Mutating a nanobody against ClpS

The target is the ATP-dependent Clp protease adapter protein ClpS from Actinomycetota.

Target sequence: MKAHKETSAGVVMSSPMATPELDEAIEVDVATSENLPWMCIVWDDPVNLMSYVSYVFQTVLGYDKKRANELMMQVHTEGKAAVSSGERDKVEADVKKLQVAGLWATMQQAG

Starting nanobody, numbered sequentially along the chain: QVQLQESGGGLVQPGGSLRLSCAASGFTFSDEFMYWVRQAPEKGLEWVSTITDTGSKTYYKDSVKGRFTVSRDNAKNTLYLQMNSLKPEDAAQYYCAKDNDDTIAFDWGSSSRGQGTQVTVSS

All structures and binding effects described here come from computed models of the complex, not from measurements.

Is binding diminished in the variant with histidine in place of Tyr59, in the binder's CDR2? Yes, predicted binding is greatly diminished. In the parent, meaning the best design so far, Tyr59 rests against target Met73 and Thr77, whereas the variant has no reliable modelled pose. The smaller, more polar histidine ring probably covers this patch less well.

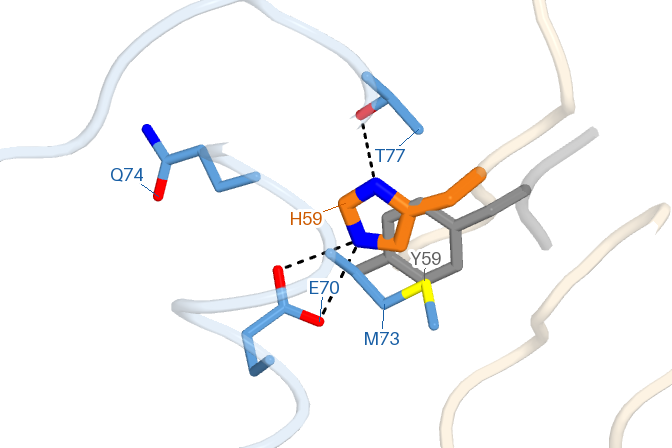
Histidine in place of binder Tyr59, with the old side chain gray, the new one orange, and target Glu70, Met73, Gln74 and Thr77 blue. Dashes in these pictures mark polar contacts in a single prediction; the text goes by what most predictions agree on, which may be fewer bonds.

Methionine in place of Phe33 in CDR1, with lysine in place of Tyr59: good or bad for binding? Bad; predicted binding drops steeply. The parent's Phe33 lies against target Lys66, Asn69 and Glu70. With both aromatic rings gone, the binder cannot be placed with confidence, and either mutation could be responsible.

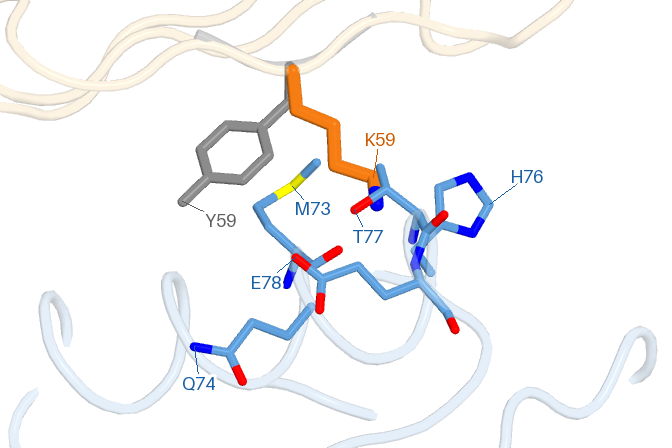
Lysine in place of binder Tyr59, laid onto the parent's pose beside target Met73, Gln74, His76, Thr77 and Glu78.

Does aspartate in place of Tyr59 improve the binder? No, it is predicted to be a large regression. No convincing pose emerges. A short, charged side chain seems a poor substitute for a broad ring against the nonpolar target Met73, in keeping with the histidine and lysine results.

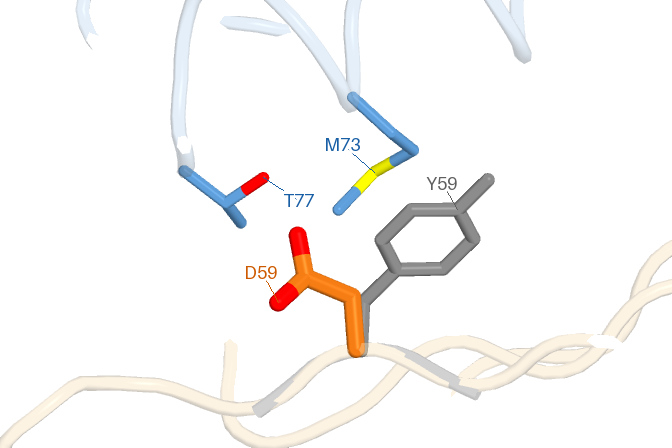
Aspartate in place of binder Tyr59, laid onto the parent's pose beside target Met73 and Thr77.

Would glutamine in place of Asp31 and leucine in place of Tyr35, both in CDR1, disrupt binding? Yes, modelled binding is badly disrupted. In the parent, Asp31 has a backbone hydrogen bond with target Lys66, and Tyr35 hydrogen-bonds to target Asn69. Leucine has no hydroxyl to offer, but the variant's pose is too uncertain to show which mutation matters.

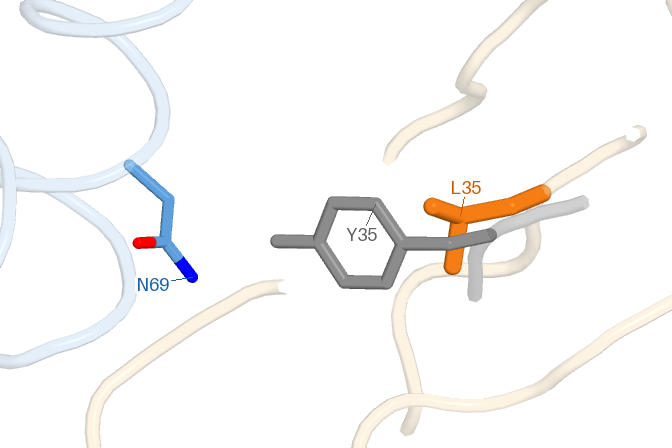
Leucine in place of binder Tyr35, with target Asn69.

Is the CDR3 variant with serine in place of Asp99 and tyrosine in place of Thr103 an improvement or a regression? A predicted improvement. Thr103 has no lasting contact, while Tyr103 settles against target Tyr52 and Tyr55. Asp99 leans on target Lys65 and hydrogen-bonds to target Asn69, but Ser99 only grazes them. The pose shifts, and binder Tyr35 also loses its bond to Asn69. The new aromatic packing may outweigh these losses, though neither mutation is tested alone. This variant becomes the parent.

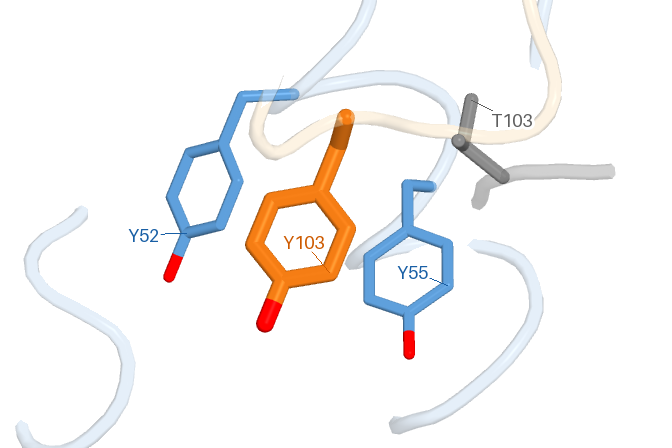
Tyrosine in place of binder Thr103 beside target Tyr52 and Tyr55, with the old binder laid onto the new pose.

Does a CDR2 variant with tryptophan in place of Thr50 and isoleucine in place of Tyr59 bind better or worse than the parent? Far worse, by prediction. Both original residues touch target Met73, and the variant finds no dependable pose. Tryptophan may crowd that spot, or branched isoleucine may fail to reproduce the flat face of tyrosine.

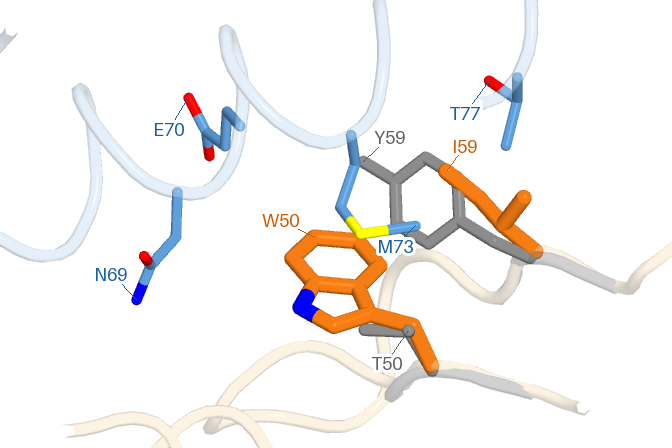
Tryptophan and isoleucine in place of binder Thr50 and Tyr59, laid onto the parent's pose beside target Asn69, Glu70, Met73 and Thr77.

Is binding diminished with histidine in place of Tyr35 and threonine in place of Ser99 in the binder? Yes, it is predicted to weaken. Tyr35 brushes target Met50, Asn69, Met72 and Met73, while His35 brushes only Met50. Thr99 trades serine's faint contacts for packing against target Ser51. The pose moves, and binder Phe33 leaves target Lys66 and picks up Met73. That repositioning may be the cost, so the parent keeps Tyr35 and Ser99.

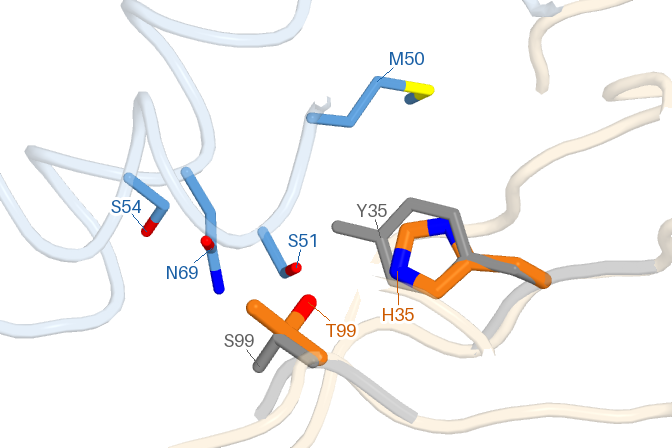
Histidine and threonine in place of binder Tyr35 and Ser99 beside target Met50, Ser51, Ser54 and Asn69, with the old binder laid onto the new pose.

Glycine in place of Ile104, in CDR3: good idea or bad idea? Good; predicted affinity rises. Ile104 lies against target Tyr55, Gln58 and Thr59 in the starting design, but has no stable contact in the current parent. Glycine only skims target Ser51, Tyr52 and Tyr55, and binder Tyr103 loses its packing against Tyr52, so contacts alone do not explain the gain. Shedding an idle side chain or freeing the backbone may help the loop settle. Gly104 is carried forward.

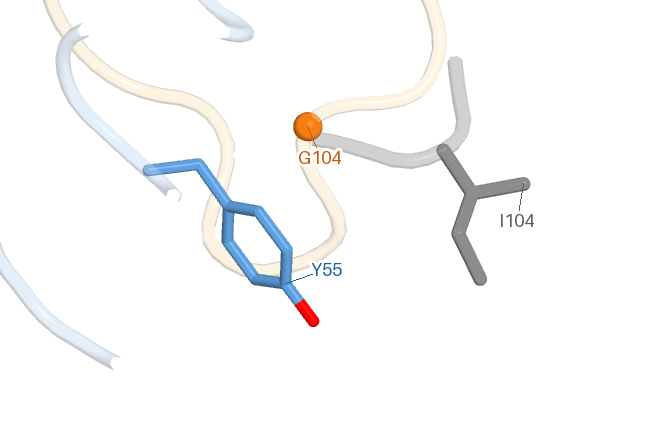
Glycine in place of binder Ile104 beside target Tyr55, with the old binder laid onto the new pose.

Does lysine in place of Gly104, with leucine in place of Asp107 in the same loop, represent an improvement? No, computed binding falls sharply. Lys104 finds no consistent partner. Leu107 presses against target Met50 and Ser51, where aspartate hardly reaches Ser51, and binder Tyr103 regains target Tyr52. However, binder Phe106 loses a backbone hydrogen bond to Ser51. The extra packing may come at the expense of the loop's shape.

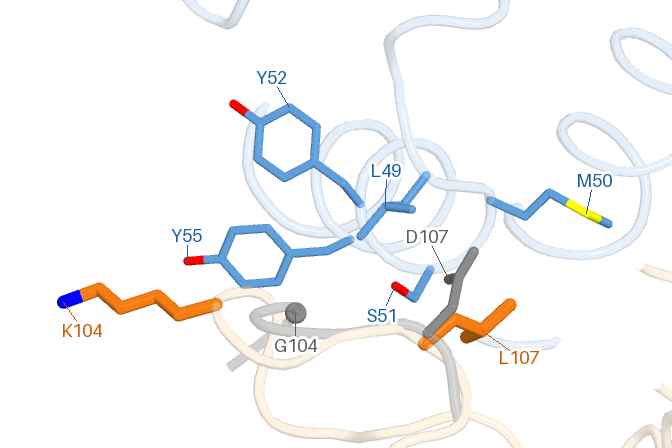
Lysine and leucine in place of binder Gly104 and Asp107, with target Leu49, Met50, Ser51, Tyr52 and Tyr55.

Would lysine in place of Glu32 and aspartate in place of Phe33, in CDR1, disrupt binding? Yes, severely, according to the prediction. The parent's Glu32 forms a salt bridge with target Lys65, and its Phe33 covers target Lys66, Asn69 and Glu70. The variant has no trustworthy pose. Lysine near Lys65 and aspartate near Glu70 could each be repelled, and the missing ring may also count.

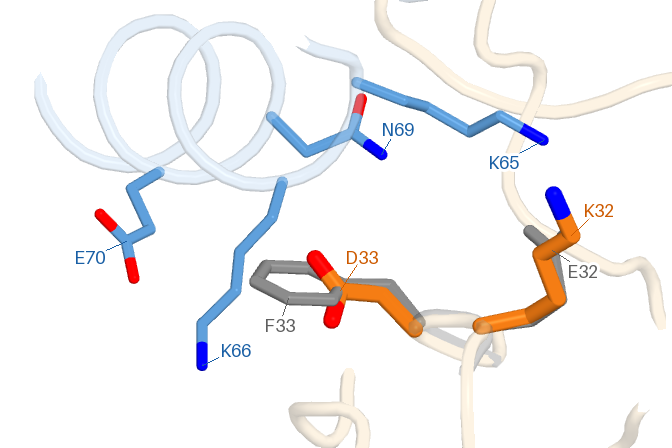
Lysine and aspartate in place of binder Glu32 and Phe33, laid onto the parent's pose beside target Lys65, Lys66, Asn69 and Glu70.

Is aspartate in place of Thr54 in CDR2, with tyrosine in place of Trp108 in CDR3, an improvement or a regression? An improvement in modelled binding. Thr54 has no regular partner, whereas Asp54 forms a salt bridge with target Lys66. Tyr108 gives up tryptophan's contact with target Met50. As the pose shifts, binder Lys57 gains packing and a salt bridge with target Glu70, and binder Tyr103 gains a backbone hydrogen bond to target Gln58. The binder loses the Glu32 bridge to target Lys65 and the Phe106 backbone bond to target Ser51. Better charge pairing along CDR2 is a plausible reason, but the mutations are not separated here. Both join the parent.

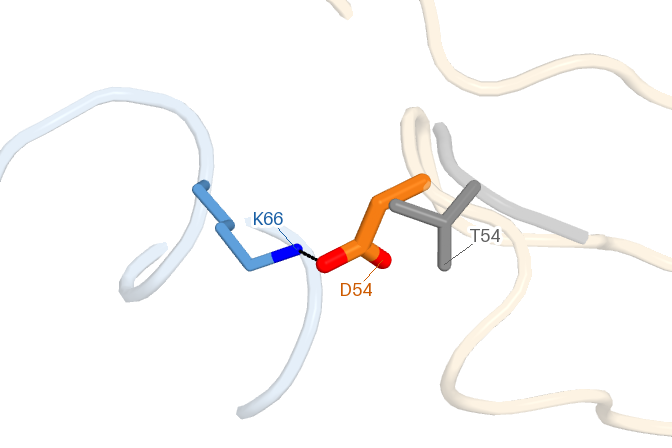
Aspartate in place of binder Thr54, with target Lys66.

Would a binder ordered with leucine in place of Phe106, in CDR3, do better or worse than the parent? It is expected to bind much worse. Phe106 makes only glancing contact with target Met50 and Ser51, while leucine actually packs against Met50. The contacts do not explain the loss; perhaps the ring supports the loop's own fold.

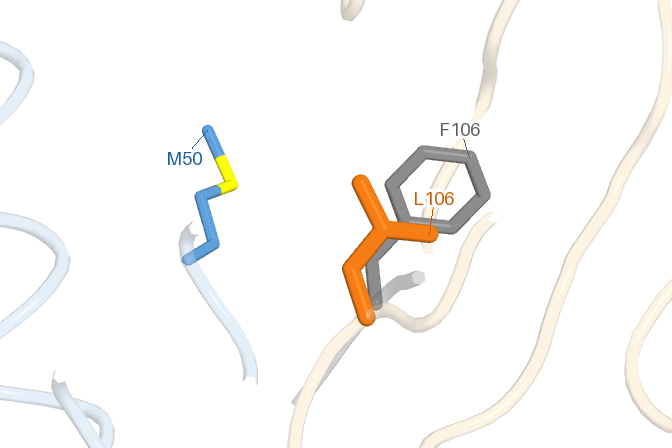
Leucine in place of binder Phe106, with target Met50.

Is binding diminished with threonine in place of Ala105, in CDR3? Yes, the predicted loss is large. Alanine sits against target Ser51, and threonine also reaches target Ser54 and Tyr55. Although binder Glu32 recovers its salt bridge, the binder loses Lys57 packing on target Glu70, the Tyr103 backbone bond to target Asn69 and the Asp107 hydrogen bond to Ser51. The larger, branched side chain may push its neighbours out of position.

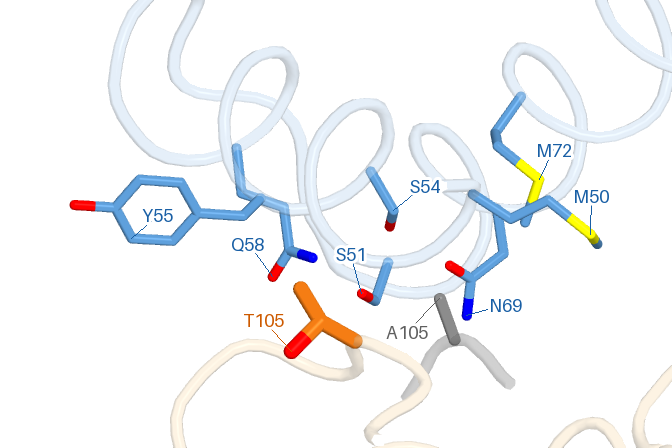
Threonine in place of binder Ala105, with target residues including Ser51, Ser54, Tyr55 and Asn69.

Threonine in place of Asp54 and serine in place of Tyr103: good or bad for the binder? Bad; computed affinity drops a long way. Returning to Thr54 removes a salt bridge to target Lys66. Tyr103 lies across target Tyr55, Gln58 and Thr59, with backbone hydrogen bonds to Gln58 and Asn69. Serine instead touches target Ser51, with backbone bonds to Ser54 and Gln58. The lost charge and the lost ring could both contribute.

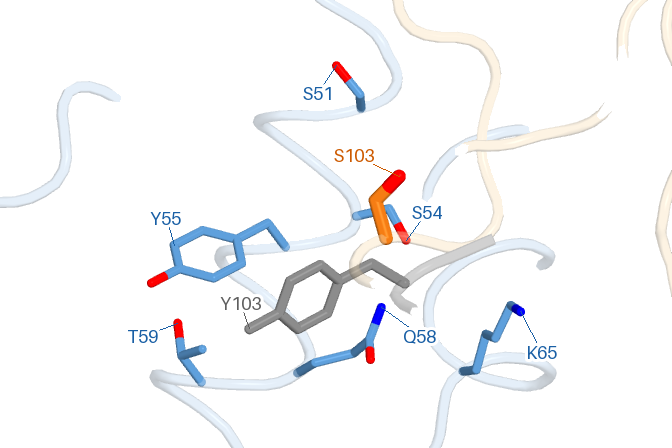
Serine in place of binder Tyr103, with target Ser51, Ser54, Tyr55, Gln58, Thr59 and Lys65.

Does tyrosine in place of Asp53 in CDR2, with glutamine in place of Asp102 in CDR3, improve binding? No, the prediction is a major regression. Tyr53 rests on target Lys66 without aspartate's salt bridge, and binder Asp54 loses its bridge too. Gln102 drops faint contacts with target Gln58 and Lys65. Binder Tyr103 trades packing on target Gln58 and Thr59 for Ser51, while binder Glu32 and Phe106 regain bonds to Lys65 and Ser51, respectively. These gains apparently cannot replace what is lost, notably the charge pairing at Lys66.

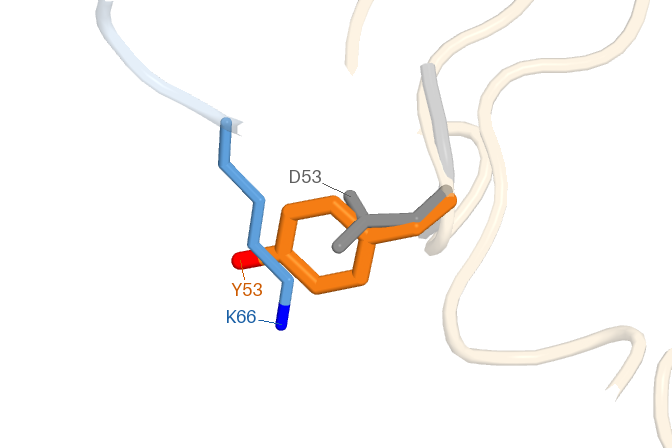
Tyrosine in place of binder Asp53, with target Lys66.

Would arginine in place of Lys57 in CDR2 and glutamine in place of Tyr103 in CDR3 disrupt binding? Yes, predicted binding suffers heavily. Arginine keeps the positive charge but scarcely meets target Glu70, lysine's salt-bridge partner. Gln103 only brushes target Ser51, Ser54, Tyr55 and Gln58, and binder Asp107 loses its hydrogen bond to Ser51. Like serine, glutamine may lack the surface that tyrosine supplies, though it too comes with a second mutation.

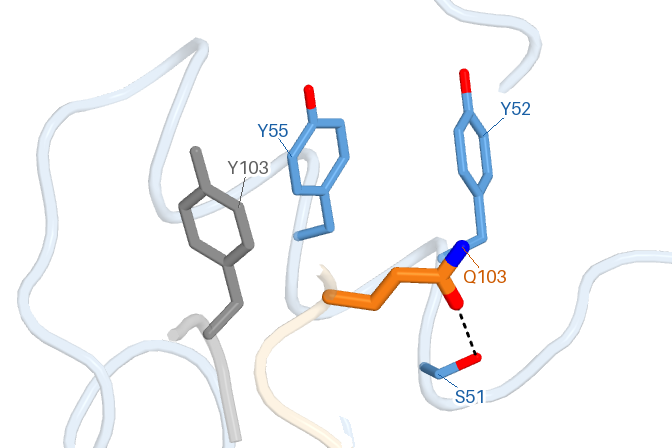
Glutamine in place of binder Tyr103 beside target Ser51, Tyr52 and Tyr55, with the old binder laid onto the new pose.

With tryptophan in place of both Asp53 and Ala105, does the nanobody bind better or worse than the parent? Far worse, in the model. Trp53 exchanges the salt bridge to target Lys66 for packing, and Trp105 loses alanine's contact with target Ser51. The pose shifts, restoring the binder's Glu32 bridge but breaking those of Asp54 and Lys57. Bulk seems to substitute poorly for charge at position 53 and for compactness at 105.

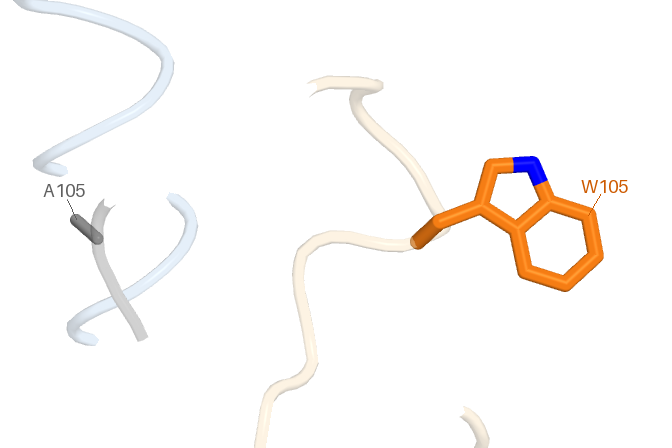
Tryptophan in place of binder Ala105, with the old binder laid onto the new pose and no target residue close enough to draw.

The best design overall carries aspartate in place of Thr54, serine in place of Asp99, tyrosine in place of Thr103, glycine in place of Ile104 and tyrosine in place of Trp108. It is predicted to bind far better than the starting nanobody, through a confidently modelled interface.

Final sequence: QVQLQESGGGLVQPGGSLRLSCAASGFTFSDEFMYWVRQAPEKGLEWVSTITDDGSKTYYKDSVKGRFTVSRDNAKNTLYLQMNSLKPEDAAQYYCAKSNDDYGAFDYGSSSRGQGTQVTVSS

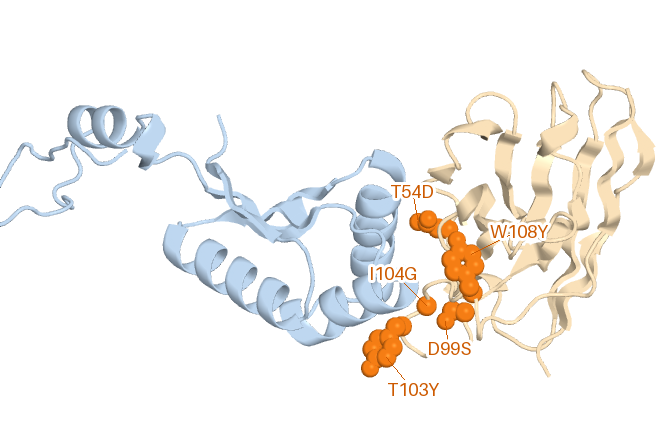
The final complex, with the target pale blue, the binder pale orange and the side chains that differ from the start as orange spheres.

On this helical surface of ClpS, the predictions favor aromatic packing combined with matched charges. Binder Tyr59, Thr50 and framework Trp47 gather around target Met73, binder Phe33 covers target Lys66, Asn69 and Glu70, and binder Tyr103 lies across target Tyr55, Gln58 and Thr59. In CDR2, the favored arrangement is aspartates at 53 and 54 facing target Lys66, with lysine at 57 facing target Glu70. CDR3 does best with small residues at 104 and 105: glycine makes a backbone hydrogen bond to target Asn69, and alanine fits against target Ser51, which also hydrogen-bonds to binder Asp107.

The clearest predicted warnings, from single mutations, are against putting smaller polar residues at binder position 59, enlarging Ala105 and swapping Phe106 for leucine. Paired mutations also argue against removing the binder's rings at 33 and 103 or its acids at 53 and 54. The predictions do not favor extra packing when it displaces the hydrogen bonds and salt bridges around these positions.